User: I want to understand what makes an antibody bind YtzH-like protein from Scopulibacillus. The site is a chemical puzzle: a mostly helical surface rich in asparagine, glutamine and serine, with only a few greasy patches and charges of both signs. A binder has to satisfy the polar groups and still bury something. These are the sequences.
Target: MAFLVLSHQHQMNLIRDIINSHQSDGTARLAEFEQLYRSANSLITQQQANHQLNQTLQSISSYSEQAMNLNTYDGHLQNNKNNFQGWLDTLQ
Starting antibody, heavy and light variable domains: VH: EVQLVQSGAEVKKPGSSVKVSCKASGYTSNNFLMHWVRQAPGQSLEWIGYIHTQFGNTDYNQKFKNRATLTVDNPTNTAYMELSSLRSEDTAFYYCVNPDFFKSYWGQGTLVTVSS VL: DIQLTQSPSTLSASVGDRVTITCRASESVYYYDLNQLTWFQQKPGKAPKLLMYAGSILHSGVPSRFSGSGSGTEFTLTISSLQPDDFATYYCQQRNFRSWSFGQGTKVEVK

In silico complex, binder last:
Amino acid sequence: MAFLVLSHQHQMNLIRDIINSHQSDGTARLAEFEQLYRSANSLITQQQANHQLNQTLQSISSYSEQAMNLNTYDGHLQNNKNNFQGWLDTLQ
Amino acid sequence: EVQLVQSGAEVKKPGSSVKVSCKASGYTSNNFLMHWVRQAPGQSLEWIGYIHTQFGNTDYNQKFKNRATLTVDNPTNTAYMELSSLRSEDTAFYYCVNPDFFKSYWGQGTLVTVSS
Amino acid sequence: DIQLTQSPSTLSASVGDRVTITCRASESVYYYDLNQLTWFQQKPGKAPKLLMYAGSILHSGVPSRFSGSGSGTEFTLTISSLQPDDFATYYCQQRNFRSWSFGQGTKVEVK
């Protein structure tokens, strides 16, 4: 059961759900960035993805890392708003 | 790719200040952090601090907190590190670093020499 | 913050030798499901180059003779068969989102 929660597809779905929320709501919480960071890094270190997916996961990891150094997130989401759809397209 | 070009070498007297510039050019990174690191000749790397170039948030290694000031000029894509009350121990190569999870873009380094 | 101690500080070796360098952290660098430990190679007069990340994952273009292992507080960099290009200084780095730490370096020089 615990291993099914950590599956590749489960991690992909978590990432998609959070990025969709950031895109649609324009707001975010620290815990969401922490989860993005954990999930993106887990998928990267499993070395499972093609080149394009790996580049997207790296971008999402960087996006998350930067936010974890901030106190508010609106500007950070605005700076990345043009990236969200491309990330989501690759995560399908 | 991102290129980081730093200002030229400086020779300074003890007690003075130095301001090193780091200009970003080329492809833009989505990582807006700029870290500063120094390396005295023959010594290890030492972290000075970082600045978020879009929002101005900073944090510093405690060793430098009272003497280092990190700033950014967004119109010119240029970050600055100022170190005050210079001592001979501050003689080092100073680097700006734009981090990325799998790539880090380093400036070429700026030698600051502090001597009487 | 987290202190990194490398050993040895200097290592004399010949081409073809197996080289092992260790990095010990004062507290665990495993957080957010990742070992936050990076290895760099630096040659005189040049900025450090990324060698591997997450303790064991090679950066693109790094030869397979380089490998890394370890977790938490103790990490090892191994060069299975030293080549002339590998004489350099090697640093470990810990990175969290607020601060960076570096080991003191390990200089690998020709015997």

Advisor: In the starting model, the heavy chain covers target Q66, N69, L70 and H76, and reaches I44 and Q58. The light chain sits over target E34, Y37, R38, E65 and M68. Numbering runs sequentially along each chain. Every structure here, and every verdict on binding, comes from a prediction model's scoring of the interface; nothing has been measured.

User: Trial 1 is light-chain D33R/F97T. Following these substitutions, how does the binder compare with the parent sequence in predicted binding?

Advisor: D33, in CDR-L1, packs against target R38. F97, in CDR-L3, covers target E65, M68 and N69, and its backbone hydrogen-bonds to N69. The variant is predicted to bind far worse, so the parent sequence stays. The model no longer places the interface reliably, so new contacts can't be read. One likely factor is charge: R33 would put a positive group beside the target's own arginine.

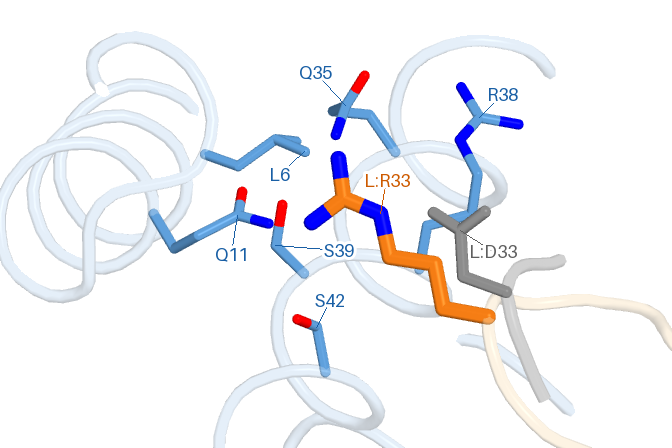
Light-chain D33R, new side chain orange over old in gray, laid onto the earlier pose with target residues including R38 and S42 in blue. Each close-up shows one of several predicted models, with close polar atoms joined by dashes; a bond that most other predictions lack is treated as absent in the text.

User: Trial 2 is heavy-chain N57I/F102G. Weaker or stronger?

Advisor: N57, in CDR-H2, only grazes target N69 and L70. F102, in CDR-H3, packs on target I44 and Q58. The prediction is weaker, by a wide margin, and the parent sequence is unchanged. Again the model settles on no trustworthy pose. Glycine has no side chain to cover I44, which may contribute, but the two substitutions can't be separated.

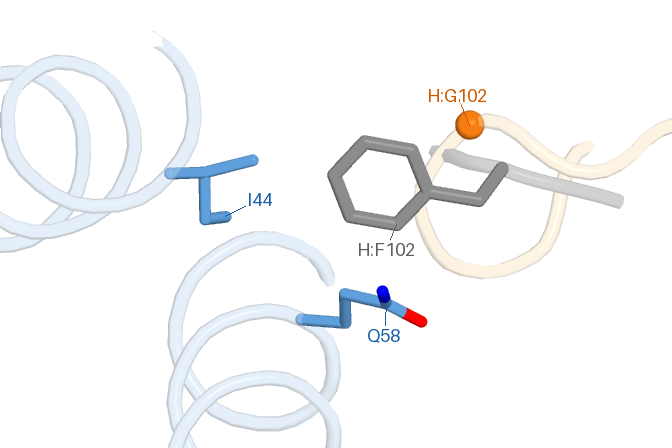
Heavy-chain F102G laid onto the earlier pose, beside target I44 and Q58.

User: Trial 3 pairs heavy-chain F102S with light-chain Y32K. Claim: this variant is predicted to be a better binder than the parent sequence. Agree or disagree?

Advisor: F102 has the same I44 and Q58 contacts as before. Light-chain Y32, in CDR-L1, hydrogen-bonds to target E34 and packs on E34, Y37, R38 and M68. Disagree; the pair is predicted to bind far worse, and the parent sequence stands. The pose is too uncertain to show what replaces those contacts. Both substitutions remove an aromatic ring from the interface, a plausible shared cause.

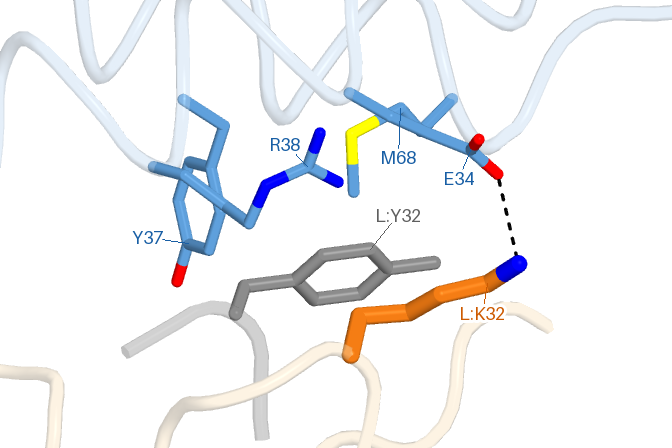
Light-chain Y32K beside target E34, Y37, R38 and M68.

User: Trial 4 is a single substitution, heavy-chain Y50E. How does it compare with the parent sequence in predicted binding?

Advisor: Y50, in CDR-H2, packs on target N69. With glutamate there, the binder is predicted to be far worse, and the parent sequence is kept. No dependable pose emerges. The change swaps an aromatic ring for a negative charge, and N69 offers no opposite charge to pair with it, which probably hurts.

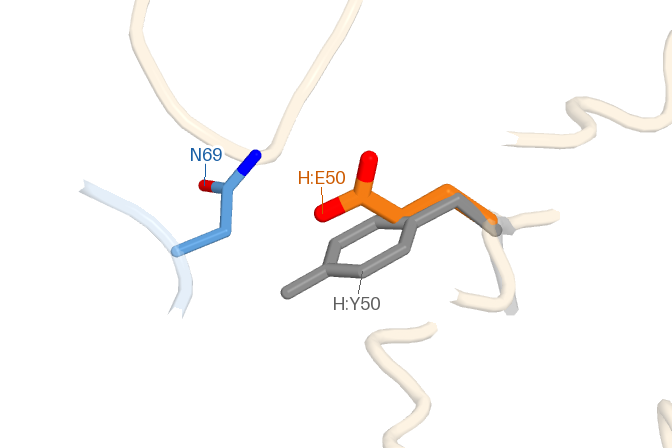
Heavy-chain Y50E laid onto the earlier pose, beside target N69.

User: Trial 5 joins heavy-chain N30Y with light-chain Q36F. Weaker or stronger?

Advisor: N30, in CDR-H1, hydrogen-bonds to target Q66 through its backbone. Light-chain Q36, in CDR-L1, hydrogen-bonds to target Y37. The prediction is much weaker, so the parent sequence remains. The modelled interface is unreliable. Phenylalanine's side chain can't form hydrogen bonds as glutamine's can, which may matter at Y37, but this pair alone can't say which substitution does the damage.

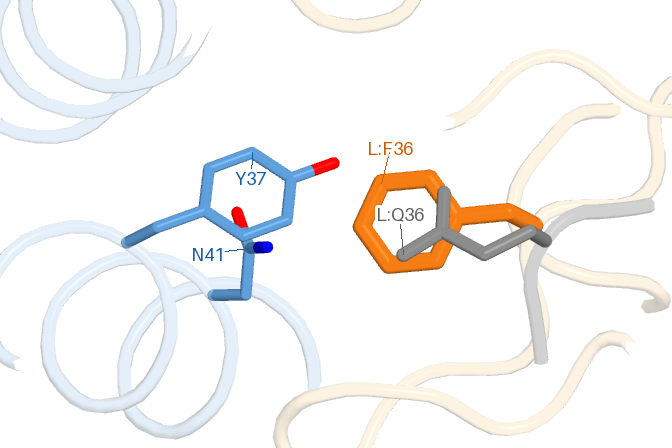
Light-chain Q36F laid onto the earlier pose, beside target Y37 and N41.

User: Trial 6 is heavy-chain L33S with light-chain D33E. Claim: it is predicted to bind better than the parent sequence. Agree or disagree?

Advisor: Heavy-chain L33, in CDR-H1, packs on target Q66, while light-chain D33 packs on target R38. Agree; the pair is predicted to bind better, and it becomes the new parent sequence. S33 now just brushes Q66. E33 packs on R38 and also reaches S42. Elsewhere, heavy-chain S29 gains a hydrogen bond to N83, and the N30 backbone gains one to S62. The longer glutamate keeps a negative charge near R38, a likely help, though the credit belongs to the pair.

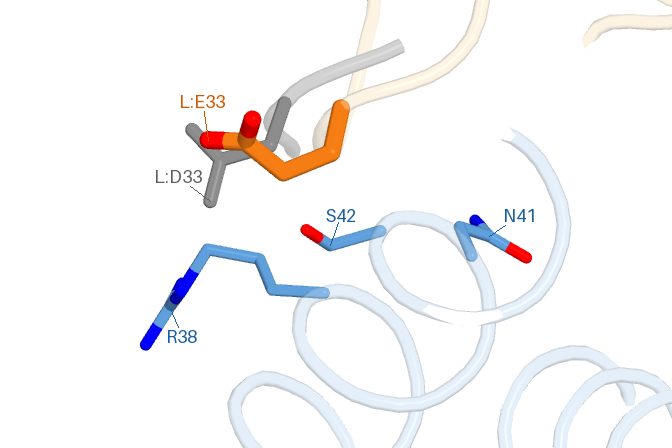
Light-chain D33E beside target R38, N41 and S42.

User: Trial 7 builds on that with heavy-chain S29N and light-chain R98L. How does it compare in predicted binding?

Advisor: S29, in CDR-H1, hydrogen-bonds to target N83. R98, in CDR-L3, packs on target N69. The variant is predicted to bind better than the parent sequence and replaces it. N29 makes only slight contact with N79, while L98 still packs on N69. Heavy-chain Q54 and D100 gain hydrogen bonds to N79 and S62, and F102 now also packs on S61. In exchange, the N30 backbone loses its bonds to S62 and Q66, and F32 leaves N79. Perhaps leucine helps by keeping the N69 contact without an unpaired charge, but the trial doesn't isolate it.

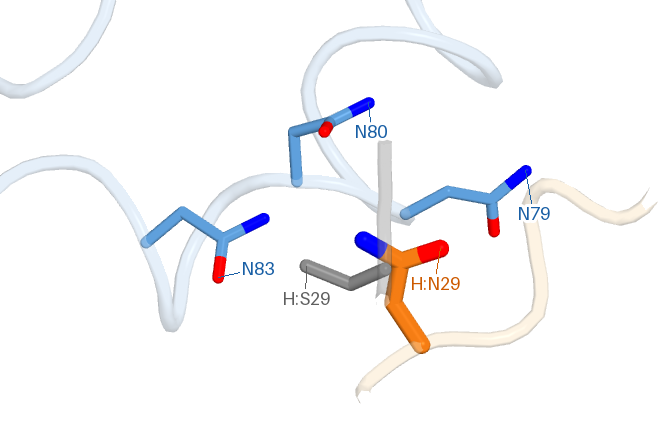
Heavy-chain S29N beside target N79, N80 and N83.

User: Trial 8 is heavy-chain F102M alone. Weaker or stronger?

Advisor: F102 packs on target I44, Q58 and S61. The prediction is stronger, and this variant becomes the parent sequence. Surprisingly, M102 holds no lasting contact with the target. The gains lie in CDR-H1: N30 recovers its backbone hydrogen bond to Q66 and adds a bond to N83, and F32 packs on N79 again. Lost are the Q54 bond to N79, the D100 bond to S62 and light-chain F97's packing on N69. The benefit may therefore be indirect; the contacts don't show how the methionine brings it about.

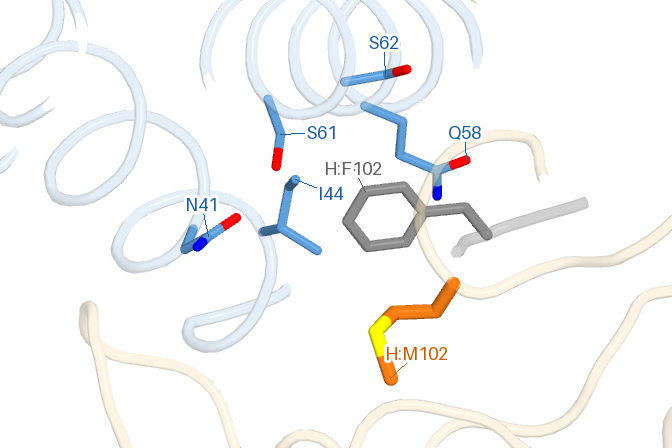
Heavy-chain F102M beside target N41, I44, Q58, S61 and S62.

User: Trial 9 is heavy-chain M102Q with light-chain Q36F. Claim: it is predicted to beat the parent sequence. Agree or disagree?

Advisor: M102 has no steady target contact to lose, but Q36 has its hydrogen bond to target Y37. Disagree; the variant is predicted to bind far worse, and the parent sequence is retained. The predicted pose can't be trusted. Loss of the polar group facing Y37 is a reasonable suspect, although position 102 changes too.

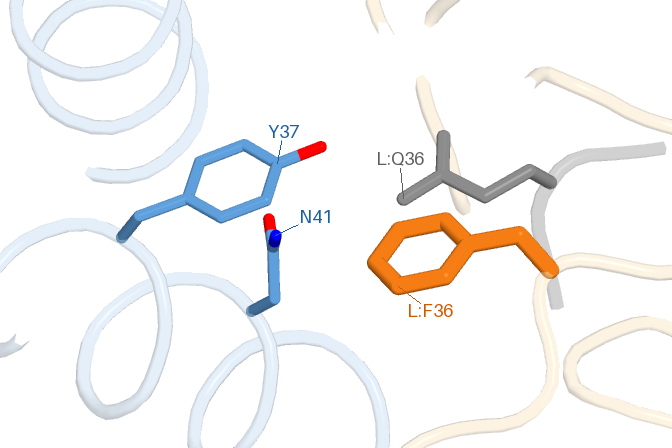
Light-chain Q36F beside target Y37 and N41.

User: Trial 10 is heavy-chain Q54A/D100Q. How does it compare with the parent sequence in predicted binding?

Advisor: Q54, in CDR-H2, lies at the edge of target N79's reach, and D100, in CDR-H3, has no stable partner on the target. Together the substitutions are predicted to bind worse, so the parent sequence holds. A54 still only skims N79, and Q100 finds no firm contact. The visible loss is elsewhere: N30 gives up its hydrogen bond to N83. That fits the result, but the contacts don't explain why it happens.

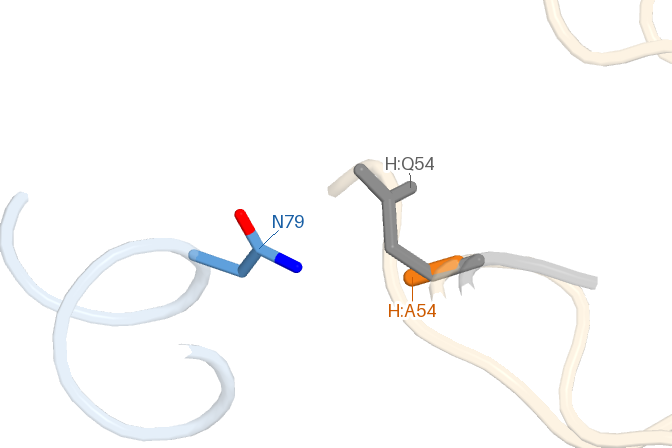
Heavy-chain Q54A beside target N79.

User: Trial 11 is heavy-chain N30S with light-chain L98Y. Weaker or stronger?

Advisor: N30 hydrogen-bonds to target N83 and, through its backbone, to Q66. L98 packs on target N69. The prediction is far weaker, and the parent sequence stays in place. S30 keeps no steady contact, and the F32 backbone loses its bond to Q66, as does light-chain I57 its packing on Q47. Y98 still packs on N69, and heavy-chain S33 gains a hydrogen bond to Q66. Serine is shorter than asparagine and may not reach as far, though L98Y could share the blame.

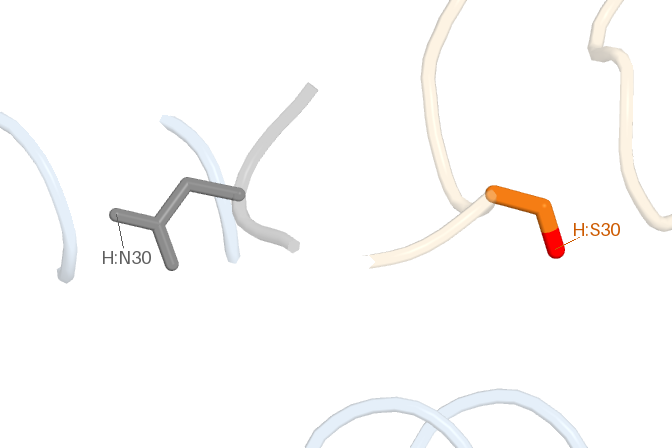
Heavy-chain N30S, with the old binder laid onto the new pose; no target residue is close enough to be drawn.

User: Trial 12 is heavy-chain D100Q with light-chain Q36F. Claim: it is predicted to bind better than the parent sequence. Agree or disagree?

Advisor: D100 lacks a settled target contact; Q36 hydrogen-bonds to target Y37. Disagree; the pair is predicted to bind far worse, and the parent sequence is unchanged. Here the new contacts can be read. F36 packs on Y37 without the hydrogen bond, Q100 just meets S62, and N30 loses its bonds to Q66 and N83. Ring packing on Y37 apparently doesn't make up for the lost polar contacts.

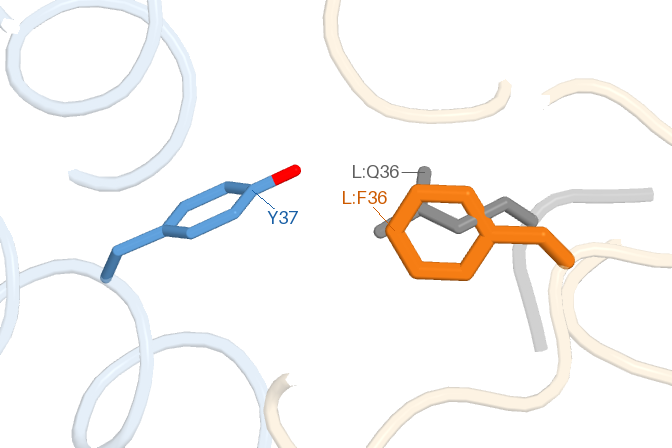
Light-chain Q36F beside target Y37.

User: Trial 13 tests light-chain Q36F by itself. How does it compare in predicted binding?

Advisor: The residue at stake is the same Q36, with its hydrogen bond to target Y37. The single substitution is predicted to bind far worse, and the parent sequence survives. The pose is not reliable enough to list contacts, but this trial isolates the change: in this parent, Q36F is harmful on its own. The missing hydrogen-bonding group is the likeliest reason.

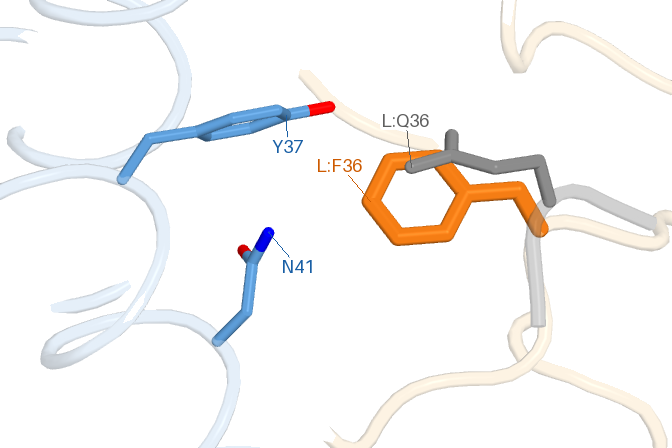
Light-chain Q36F laid onto the earlier pose, beside target Y37 and N41.

User: Trial 14 is heavy-chain P99S/D100Q. Weaker or stronger?

Advisor: Neither P99 nor D100, both in CDR-H3, has a steady contact with the target. The prediction is weaker, so the parent sequence remains. S99 still touches nothing firmly, and Q100 comes only marginally close to S62. N31 gains a hydrogen bond to H76, Q54 one to N79, and light-chain F97 packs on Y37. But N30 loses its bonds to Q66 and N83, and F32 its backbone bond to Q66. Those CDR-H1 losses may outweigh the gains.

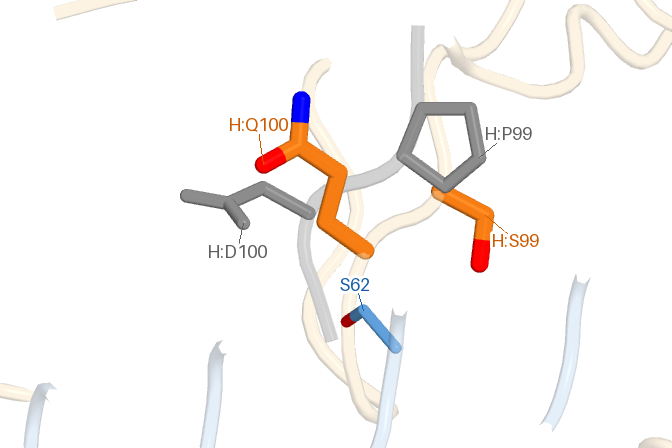
Heavy-chain P99S/D100Q beside target S62.

User: Trial 15 is heavy-chain Q54L. Claim: it is predicted to be a better binder than the parent sequence. Agree or disagree?

Advisor: Q54 makes only light contact with target N79. Disagree; it is predicted to bind worse, and the parent sequence is not replaced. L54 actually packs on N79 more firmly, so more contact doesn't mean a better score. A greasy side chain against a polar asparagine is a poor chemical match, which may be why.

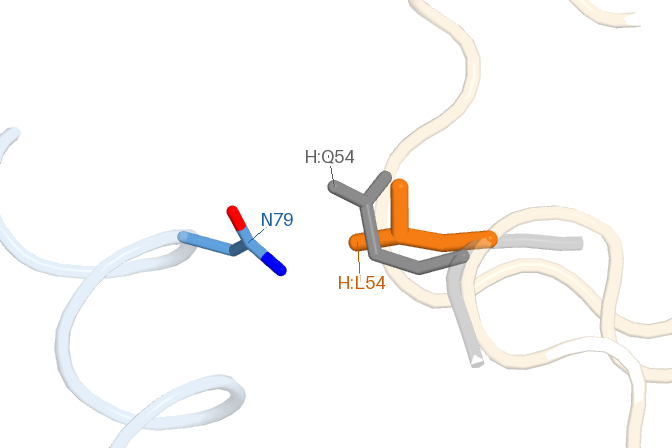
Heavy-chain Q54L beside target N79.

User: Which sequence comes out best overall?

Advisor: The one from trial 8. It carries heavy-chain S29N/L33S/F102M and light-chain D33E/R98L, and is predicted to bind far better than the starting antibody.
Best design, heavy and light variable domains: VH: EVQLVQSGAEVKKPGSSVKVSCKASGYTNNNFSMHWVRQAPGQSLEWIGYIHTQFGNTDYNQKFKNRATLTVDNPTNTAYMELSSLRSEDTAFYYCVNPDFMKSYWGQGTLVTVSS VL: DIQLTQSPSTLSASVGDRVTITCRASESVYYYELNQLTWFQQKPGKAPKLLMYAGSILHSGVPSRFSGSGSGTEFTLTISSLQPDDFATYYCQQRNFLSWSFGQGTKVEVK

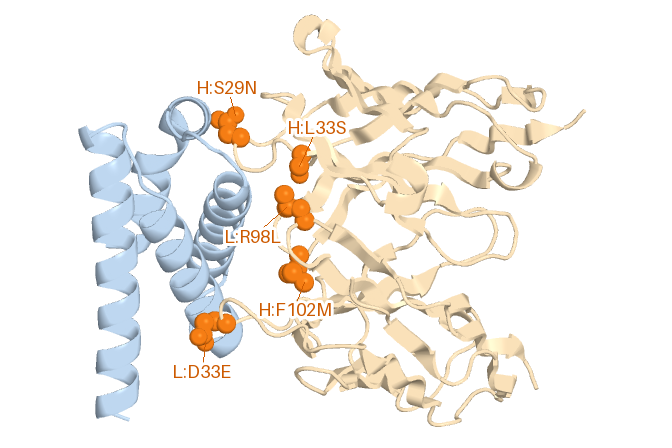
The whole modelled complex, target pale blue and binder pale orange, with side chains that differ from the start as orange spheres.

User: So what does this target want from a binder?

Advisor: The predictions favor polar groups that meet its polar helices, with aromatic rings at a few chosen points. The clearest case is light-chain 36, where glutamine bonds to target Y37: phenylalanine fails in every trial, including alone. Light-chain 33 favors a negative charge near R38; glutamate appears in an improved pair, arginine in a much worse one.

On the heavy chain, N30 is best kept, since its bonds to Q66 and N83 accompany the best prediction. Tyrosine and serine both do badly there, though always with a partner substitution. Y50 should not become glutamate, and Q54 should not become leucine; both were tested singly. Position 102 favors methionine over phenylalanine, while neighboring F101 covers I44, Q58 and S61. Glycine, serine and glutamine at 102 appear only in failing pairs, so their own effects are unknown. The same doubt covers D100Q, which is in a losing pair each time.

Light-chain Y32 is worth keeping for its contacts with E34, Y37, R38 and M68, and leucine suits position 98 against N69, though neither position was tested alone. Avoid placing positive charge against R38, or trading a hydrogen bond for greasy contact. Whether any of these antibodies really binds remains unknown.